Side-chain chemistry of a minibinder for a GNAT-family acetyltransferase

The site on this GNAT-family acetyltransferase from Eubacteriales posed a problem of mixed chemistry: acidic and basic side chains lay among aromatic and aliphatic ones, spread over strands, loops and helices. A binder had to cover the nonpolar patches without leaving nearby charges stranded. All structures and binding outcomes described here came from computation, and none was measured experimentally.

Target sequence: MNIERNGLTWEIFDSIRRYADMQIYEKTDIIEALKNTLYSVVIYDRKKPVAIGRIVGDGRIAFFIKDVVVHPDYRNKHVGTMVVNELLDYIESCCCENPYIGLMAMPHTEEFYEKFGFIARPTERYGAGMICLNRRKV

Starting 72-residue minibinder: NEDDEFEYSEEMLEYYAGMALAHMVRDGEEDFEQYLKDNGYTEQQVEHLVELYNSSTPEELEAMADEYEADQ

Edits were made to the binder, and each trial was compared with the working design, the best one up to that point.

The first trial combined Y8W and H23E. Binder Tyr8 had hydrogen-bonded to target Glu4, and binder His23 had rested against target Trp10 and Glu11. In this binder, the pair was predicted to reduce binding, and it was dropped. No reliable complex emerged. Tryptophan lacks the tyrosine hydroxyl, and the new glutamate may have been repelled by target Glu11, but the effects could not be separated.

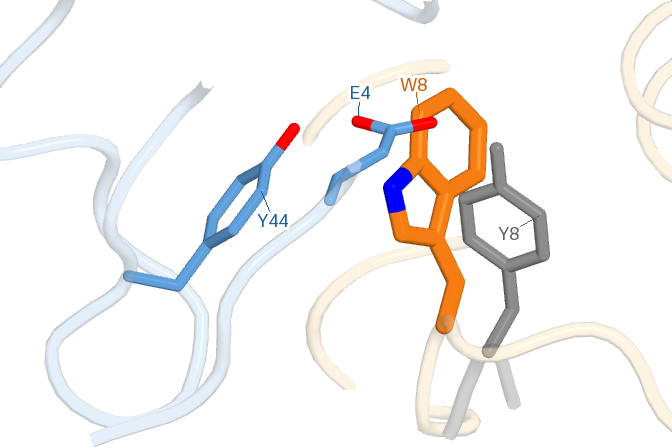
Y8W near target Glu4 and Tyr44, overlaid on the earlier pose, with the old side chain gray, the new one orange and target residues blue. Each close-up shows one of several predicted models, with close polar atoms joined by dashes; the discussion ignores those that don't recur across predictions.

H23S and G40T came next, replacing the same histidine and a loop glycine with no consistent target contact. The change seemed to help predicted binding greatly, and the variant became the working design. Binder Ser23 hydrogen-bonded to target Glu11, binder Thr40 lay against target Ile31, and binder Tyr35 gained a hydrogen bond to target Trp10. A small donor plausibly suited the carboxylate while threonine added nonpolar contact, though the credit could not be divided.

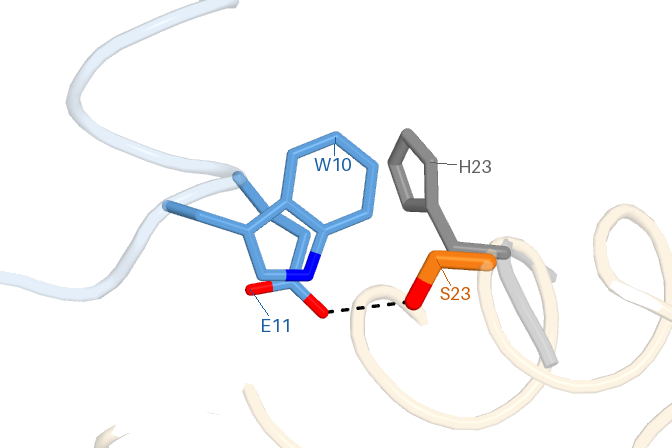
H23S beside target Trp10 and Glu11.

The third trial introduced E11Q, Y41H and T42L. Binder Glu11 had touched target Lys47, binder Tyr41 had lain on target Thr9 and hydrogen-bonded to target Glu11, and binder Thr42 had grazed target Asn6 and Gly7. Together they sharply weakened the modelled interaction and were discarded. The binding position became uncertain, perhaps because a negative charge was lost or the shorter histidine could not reach target Glu11.

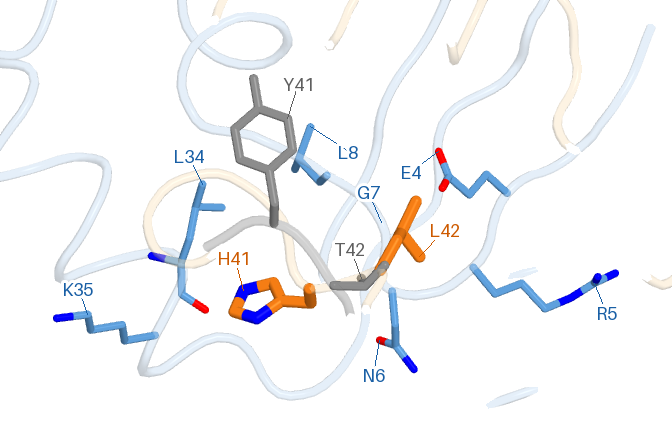
Y41H and T42L overlaid on the earlier pose, near target Asn6, Gly7 and Leu34.

E11Q was then paired with Q72A, altering the binder's contact with target Lys47 and the glutamine that had hydrogen-bonded to target Ser15. The prediction was strongly unfavorable, and neither edit was kept. No dependable pose was found. Glutamine keeps roughly the shape of glutamate, suggesting that charge mattered near the lysine, although alanine's inability to bond through its side chain could also have been responsible.

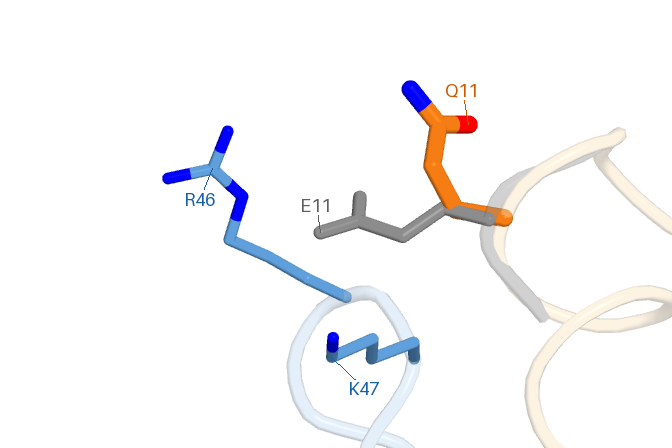
E11Q beside target Arg46 and Lys47.

N39L and Q45K altered two binder amides. Asn39 had touched target Trp10 and Ile31 and hydrogen-bonded to target Lys27; Gln45 had bonded to target Glu4 and the backbone of target Gly7. The edits seemed to hurt computed binding badly and were set aside. The complex was poorly defined. Leucine cannot accept a bond from lysine, and lysine, despite its attraction to glutamate, may not have reproduced the glutamine's geometry.

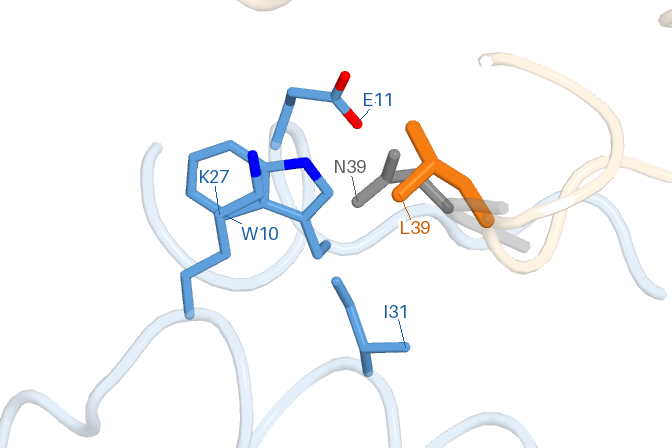
N39L among target Trp10, Glu11, Lys27 and Ile31.

Y16M was tried alone. Binder Tyr16 had hydrogen-bonded to target Glu4 and Tyr44 and pressed against target Ile12 and Tyr44. The edit was expected to raise affinity substantially, and it entered the working design. Met16 only brushed target Glu4 and Tyr44, while binder Met12 shifted from target Lys47 toward Asn2 and Arg46. The contacts did not explain so large a gain; possibly the flexible side chain relieved crowding by the ring.

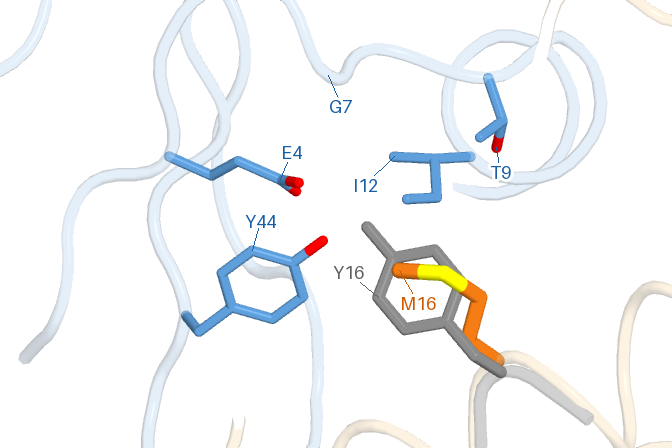
Y16M near target Glu4, Ile12 and Tyr44.

The seventh trial combined E11T, D27R and Y68E. Binder Glu11 and Asp27 had formed salt bridges with target Arg46 and Lys27, respectively, and binder Tyr68 had grazed target Ser15. In this binder, the set greatly reduced predicted binding and was rejected. Thr11 scarcely reached target Lys47, Arg27 met target Trp10 but brought positive charge close to target Lys27, and Glu68 found no steady partner. Binder Asp71 also lost its salt bridge to target Lys48. Poorer charge pairing was the likely cause.

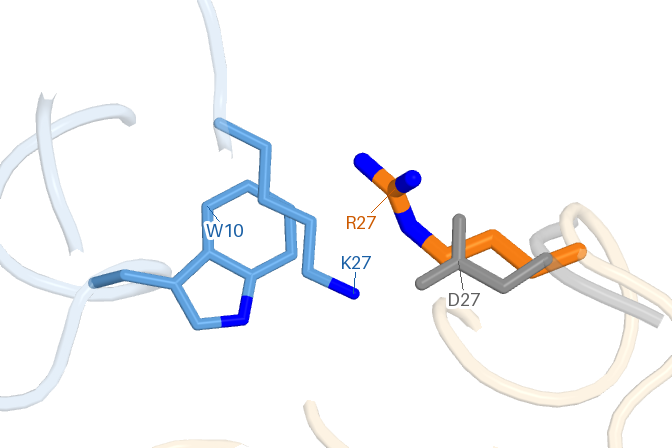
D27R beside target Trp10 and Lys27.

S23A removed the hydroxyl from binder Ser23, which by then rested on target Trp10 and Glu11 without a clear hydrogen bond. The change seemed to hurt modelled binding, so serine stayed. Ala23 kept the tryptophan contact but lost the glutamate, and binder Thr40 rearranged its contacts. A small polar group probably suited the neighboring carboxylate better than a methyl did.

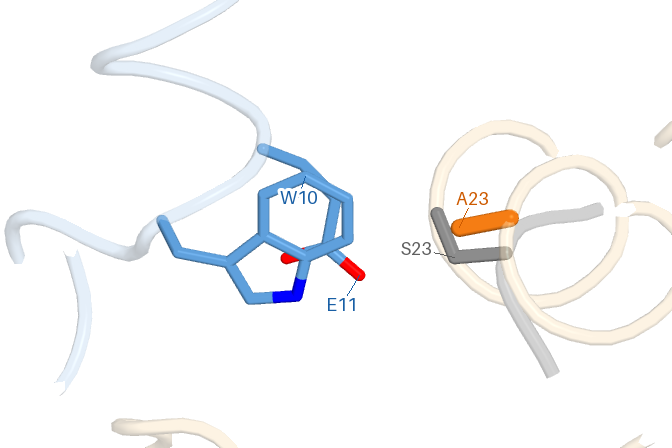
S23A beside target Trp10 and Glu11.

E11R, Y15H and D71E followed. Binder Glu11 had paired with target Arg46, binder Tyr15 had covered target Lys47, Lys48 and Pro49, and binder Asp71 had paired with target Lys48 and bonded through its backbone to target Tyr19. The combination markedly weakened the predicted interaction and was not retained. Arg11 lost the salt bridge, His15 touched only target Lys47, and Glu71 switched its salt bridge to that lysine. Reversed charge and a smaller ring both looked ill suited to this basic patch.

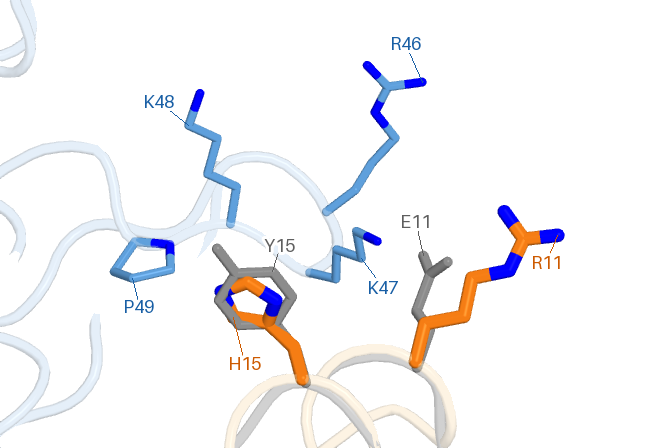
Y15H and E11R beside target Arg46, Lys47, Lys48 and Pro49.

The tenth trial made F6L, A20Y and S23W. Binder Phe6 had lain across target Asn2, Ile3, Glu4 and Tyr44, binder Ala20 had grazed target Glu11, and binder Ser23 had adjoined target Trp10 and Glu11. The computed effect was highly unfavorable, and the working design stood. No credible pose resulted. Large rings may have crowded the target's helix, while leucine offered its strands less flat surface.

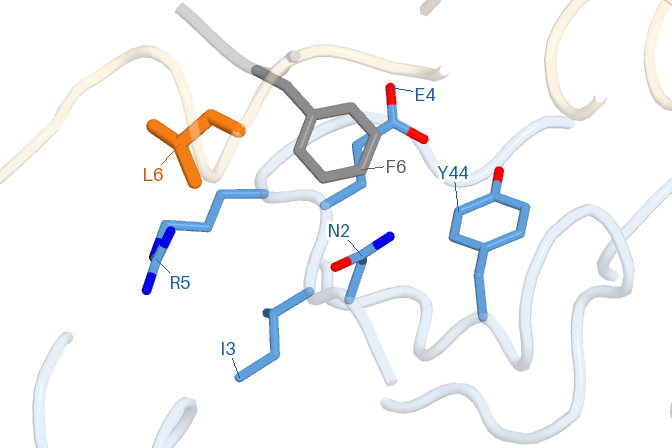
F6L near target Asn2, Ile3, Glu4 and Tyr44.

M12F replaced a binder methionine that had touched target Asn2, Tyr44 and Arg46. It seemed to matter little for predicted binding and was not adopted. Phe12 contacted only target Tyr44. Binder Glu11 gained a salt bridge to target Lys47, but binder Tyr8 lost its hold on target Glu4, so gains and losses may have cancelled.

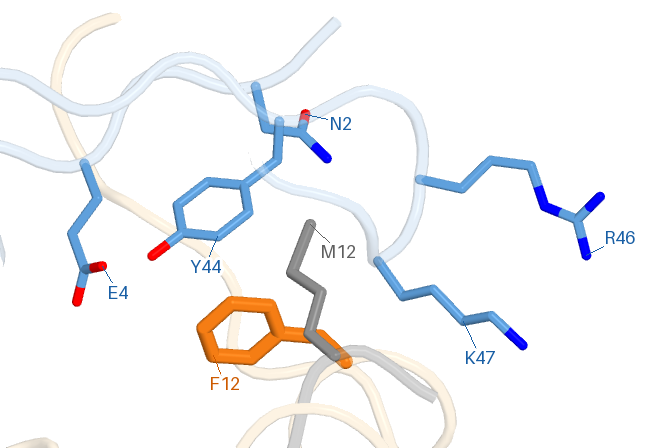
M12F near target Asn2, Tyr44 and Arg46.

D4N and Q44R changed binder residues that had no stable target contact. The pair was expected to leave affinity about the same, and the working design was unchanged. Asn4 just reached target Arg5 and Arg44 remained unengaged, consistent with peripheral positions that tolerated a change in charge.

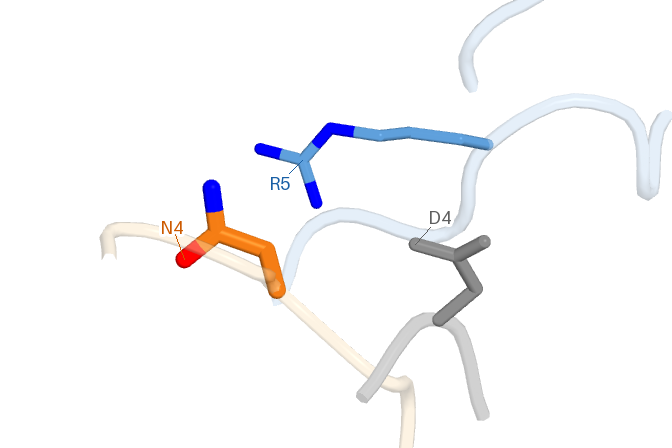
D4N near target Arg5, with the old binder overlaid on the new pose.

D4N, M12F and Q44R were then combined, replacing the two unengaged binder residues and the methionine beside target Asn2, Tyr44 and Arg46. In this binder, they boosted predicted binding, and all were carried forward. Phe12 lay on target Tyr44, while Asn4 and Arg44 skimmed target Arg5 and Glu4, respectively. Binder Glu11 gained the salt bridge to target Lys47, this time without binder Tyr8 letting go. That may have helped, but other contacts were lost, and the benefit belonged only to the combination.

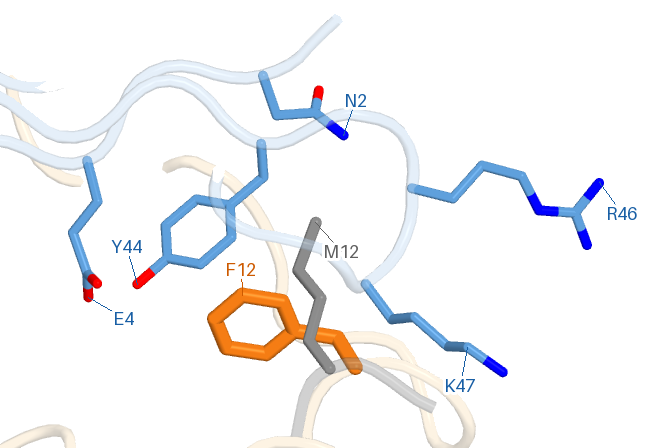
M12F with target Glu4, Tyr44, Arg46 and Lys47.

The next trial brought together N4D, Y15F and D27S. Binder Asn4 had grazed target Arg5, binder Tyr15 had rested on target Lys47, and binder Asp27 had paired with target Lys27. The change seemed to hurt modelled binding severely and was abandoned. Asp4 formed a salt bridge with target Arg5 and Phe15 added contact with target Pro49, but Ser27 hardly reached target Lys27, and binder Glu11 lost its bridge to target Lys47. The lost ion pairs probably outweighed the new one.

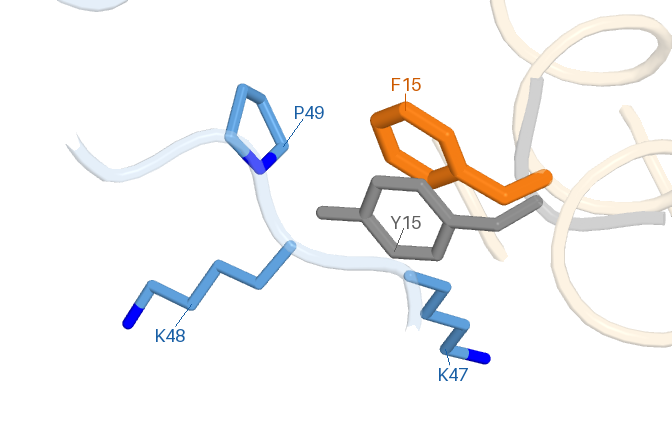
Y15F beside target Lys47, Lys48 and Pro49.

D3Q, D27E and Y41F were tested next. Binder Asp3 had no regular partner, binder Asp27 had paired with target Lys27, and binder Tyr41 had touched target Thr9 and hydrogen-bonded to target Glu11. The edits greatly weakened the computed interaction and were dropped. The binder could not be placed with confidence. Although the latter two edits were conservative, the longer acid or the missing hydroxyl may have upset closely fitted polar contacts.

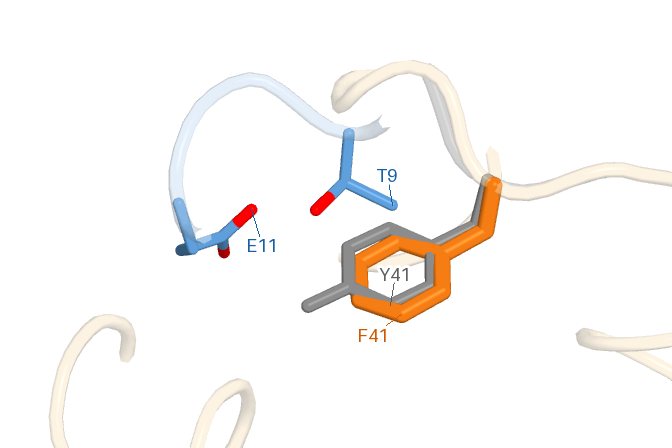
Y41F beside target Thr9 and Glu11.

N39F alone replaced the binder asparagine that had touched target Trp10 and Ile31 and bonded to target Lys27. The predicted effect was very unfavorable, and asparagine was retained. No convincing complex formed. As with the earlier leucine, a larger nonpolar group had displaced a hydrogen-bond acceptor, suggesting that this position needed a compact polar residue despite its hydrophobic neighbors.

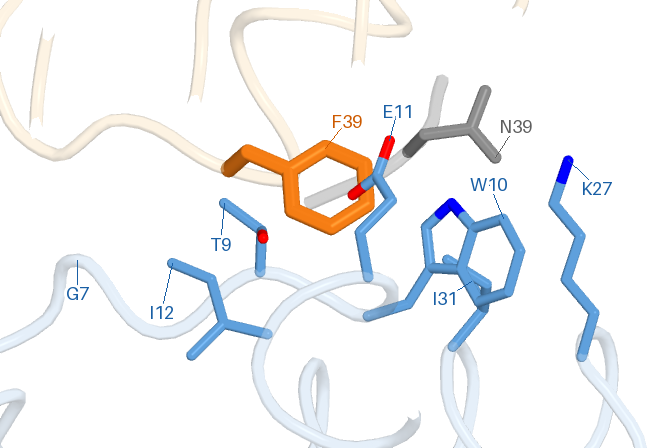
N39F overlaid on the earlier pose, among target Trp10, Lys27 and Ile31.

Y35D and Q45N shortened two binder side chains. Tyr35 had hydrogen-bonded to target Trp10 and Glu11, and Gln45 to target Glu4 and the Gly7 backbone. The pair seemed to hurt predicted binding heavily and was rejected. The pose was unresolved. Both replacements may have fallen short of their partners, and aspartate could also have been repelled by target Glu11.

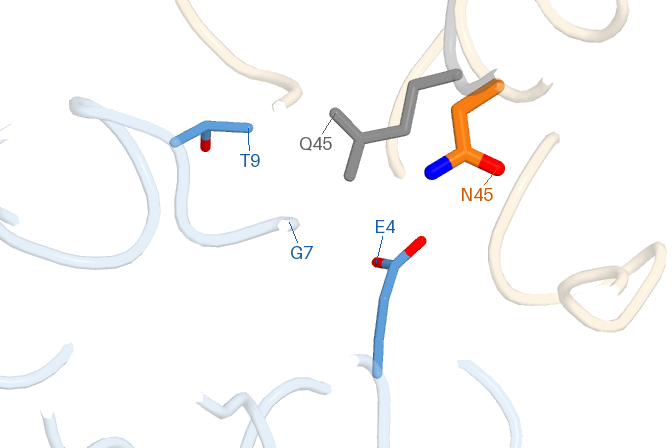
Q45N overlaid on the earlier pose, near target Glu4, Gly7 and Thr9.

Another trial combined F12L, Y15Q and Q45T. Binder Phe12 and Tyr15 had rested on target Tyr44 and Lys47, respectively, and binder Gln45 had linked target Glu4 and Gly7. These edits were expected to lower affinity considerably and were not kept. Again no trustworthy pose emerged. Losing the rings may have reduced packing, and threonine probably lacked glutamine's reach, but no single edit could be blamed.

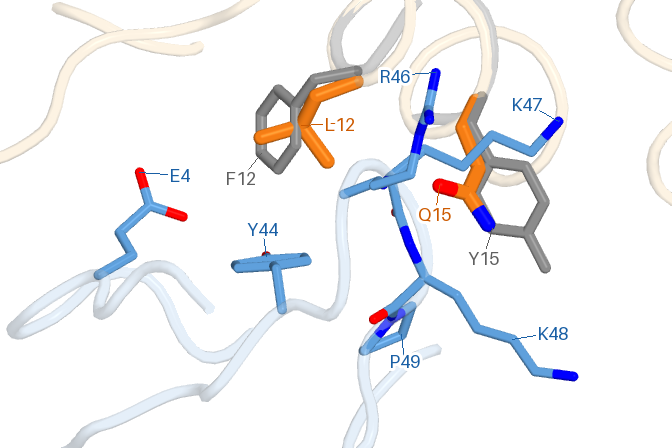
Y15Q and F12L overlaid on the earlier pose, near target Tyr44, Lys47 and Pro49.

The best design overall was therefore that of the thirteenth trial, carrying D4N, M12F, Y16M, H23S, G40T and Q44R. Its interface was modelled with confidence, and its predicted binding was far better than that of the starting design.

Final sequence: NEDNEFEYSEEFLEYMAGMALASMVRDGEEDFEQYLKDNTYTERQVEHLVELYNSSTPEELEAMADEYEADQ

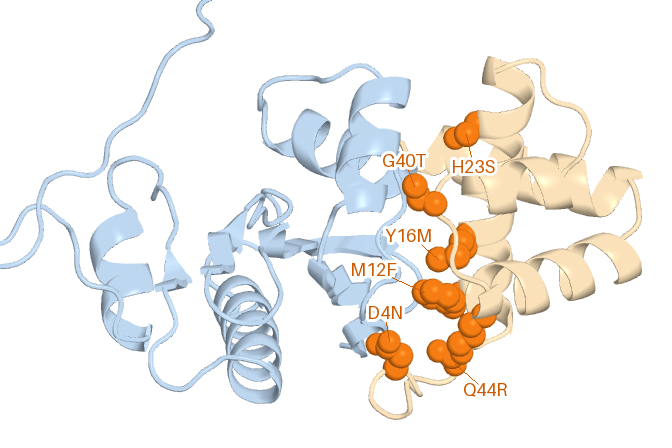
The final complex, with the target pale blue, the binder pale orange and side chains that differ from the start as orange spheres.

For this target, the predictions favored acidic binder residues opposite the basic ones: Glu11 facing target Arg46 and Lys47, and Asp27 facing target Lys27. They favored keeping the binder's hydrogen-bonding side chains, with Tyr35 and Tyr41 toward target Glu11, Tyr8 and Gln45 toward target Glu4, and Asn39 toward target Lys27. Packing came from binder Phe6 and Phe12 on target Tyr44, binder Tyr15 on target Lys47, and binder Thr40 on target Ile31 and Leu34, although methionine also served at position 12.

Single edits gave the clearest preferences in the binder: methionine over tyrosine at 16, serine over alanine at 23, and asparagine over phenylalanine at 39. The remaining guidance rested on grouped edits and was less certain. There, the predictions argued against neutralizing or reversing the acids at binder positions 11 and 27, adding bulk at 20 and 23, and shortening or stripping the polar groups at 35, 41 and 45.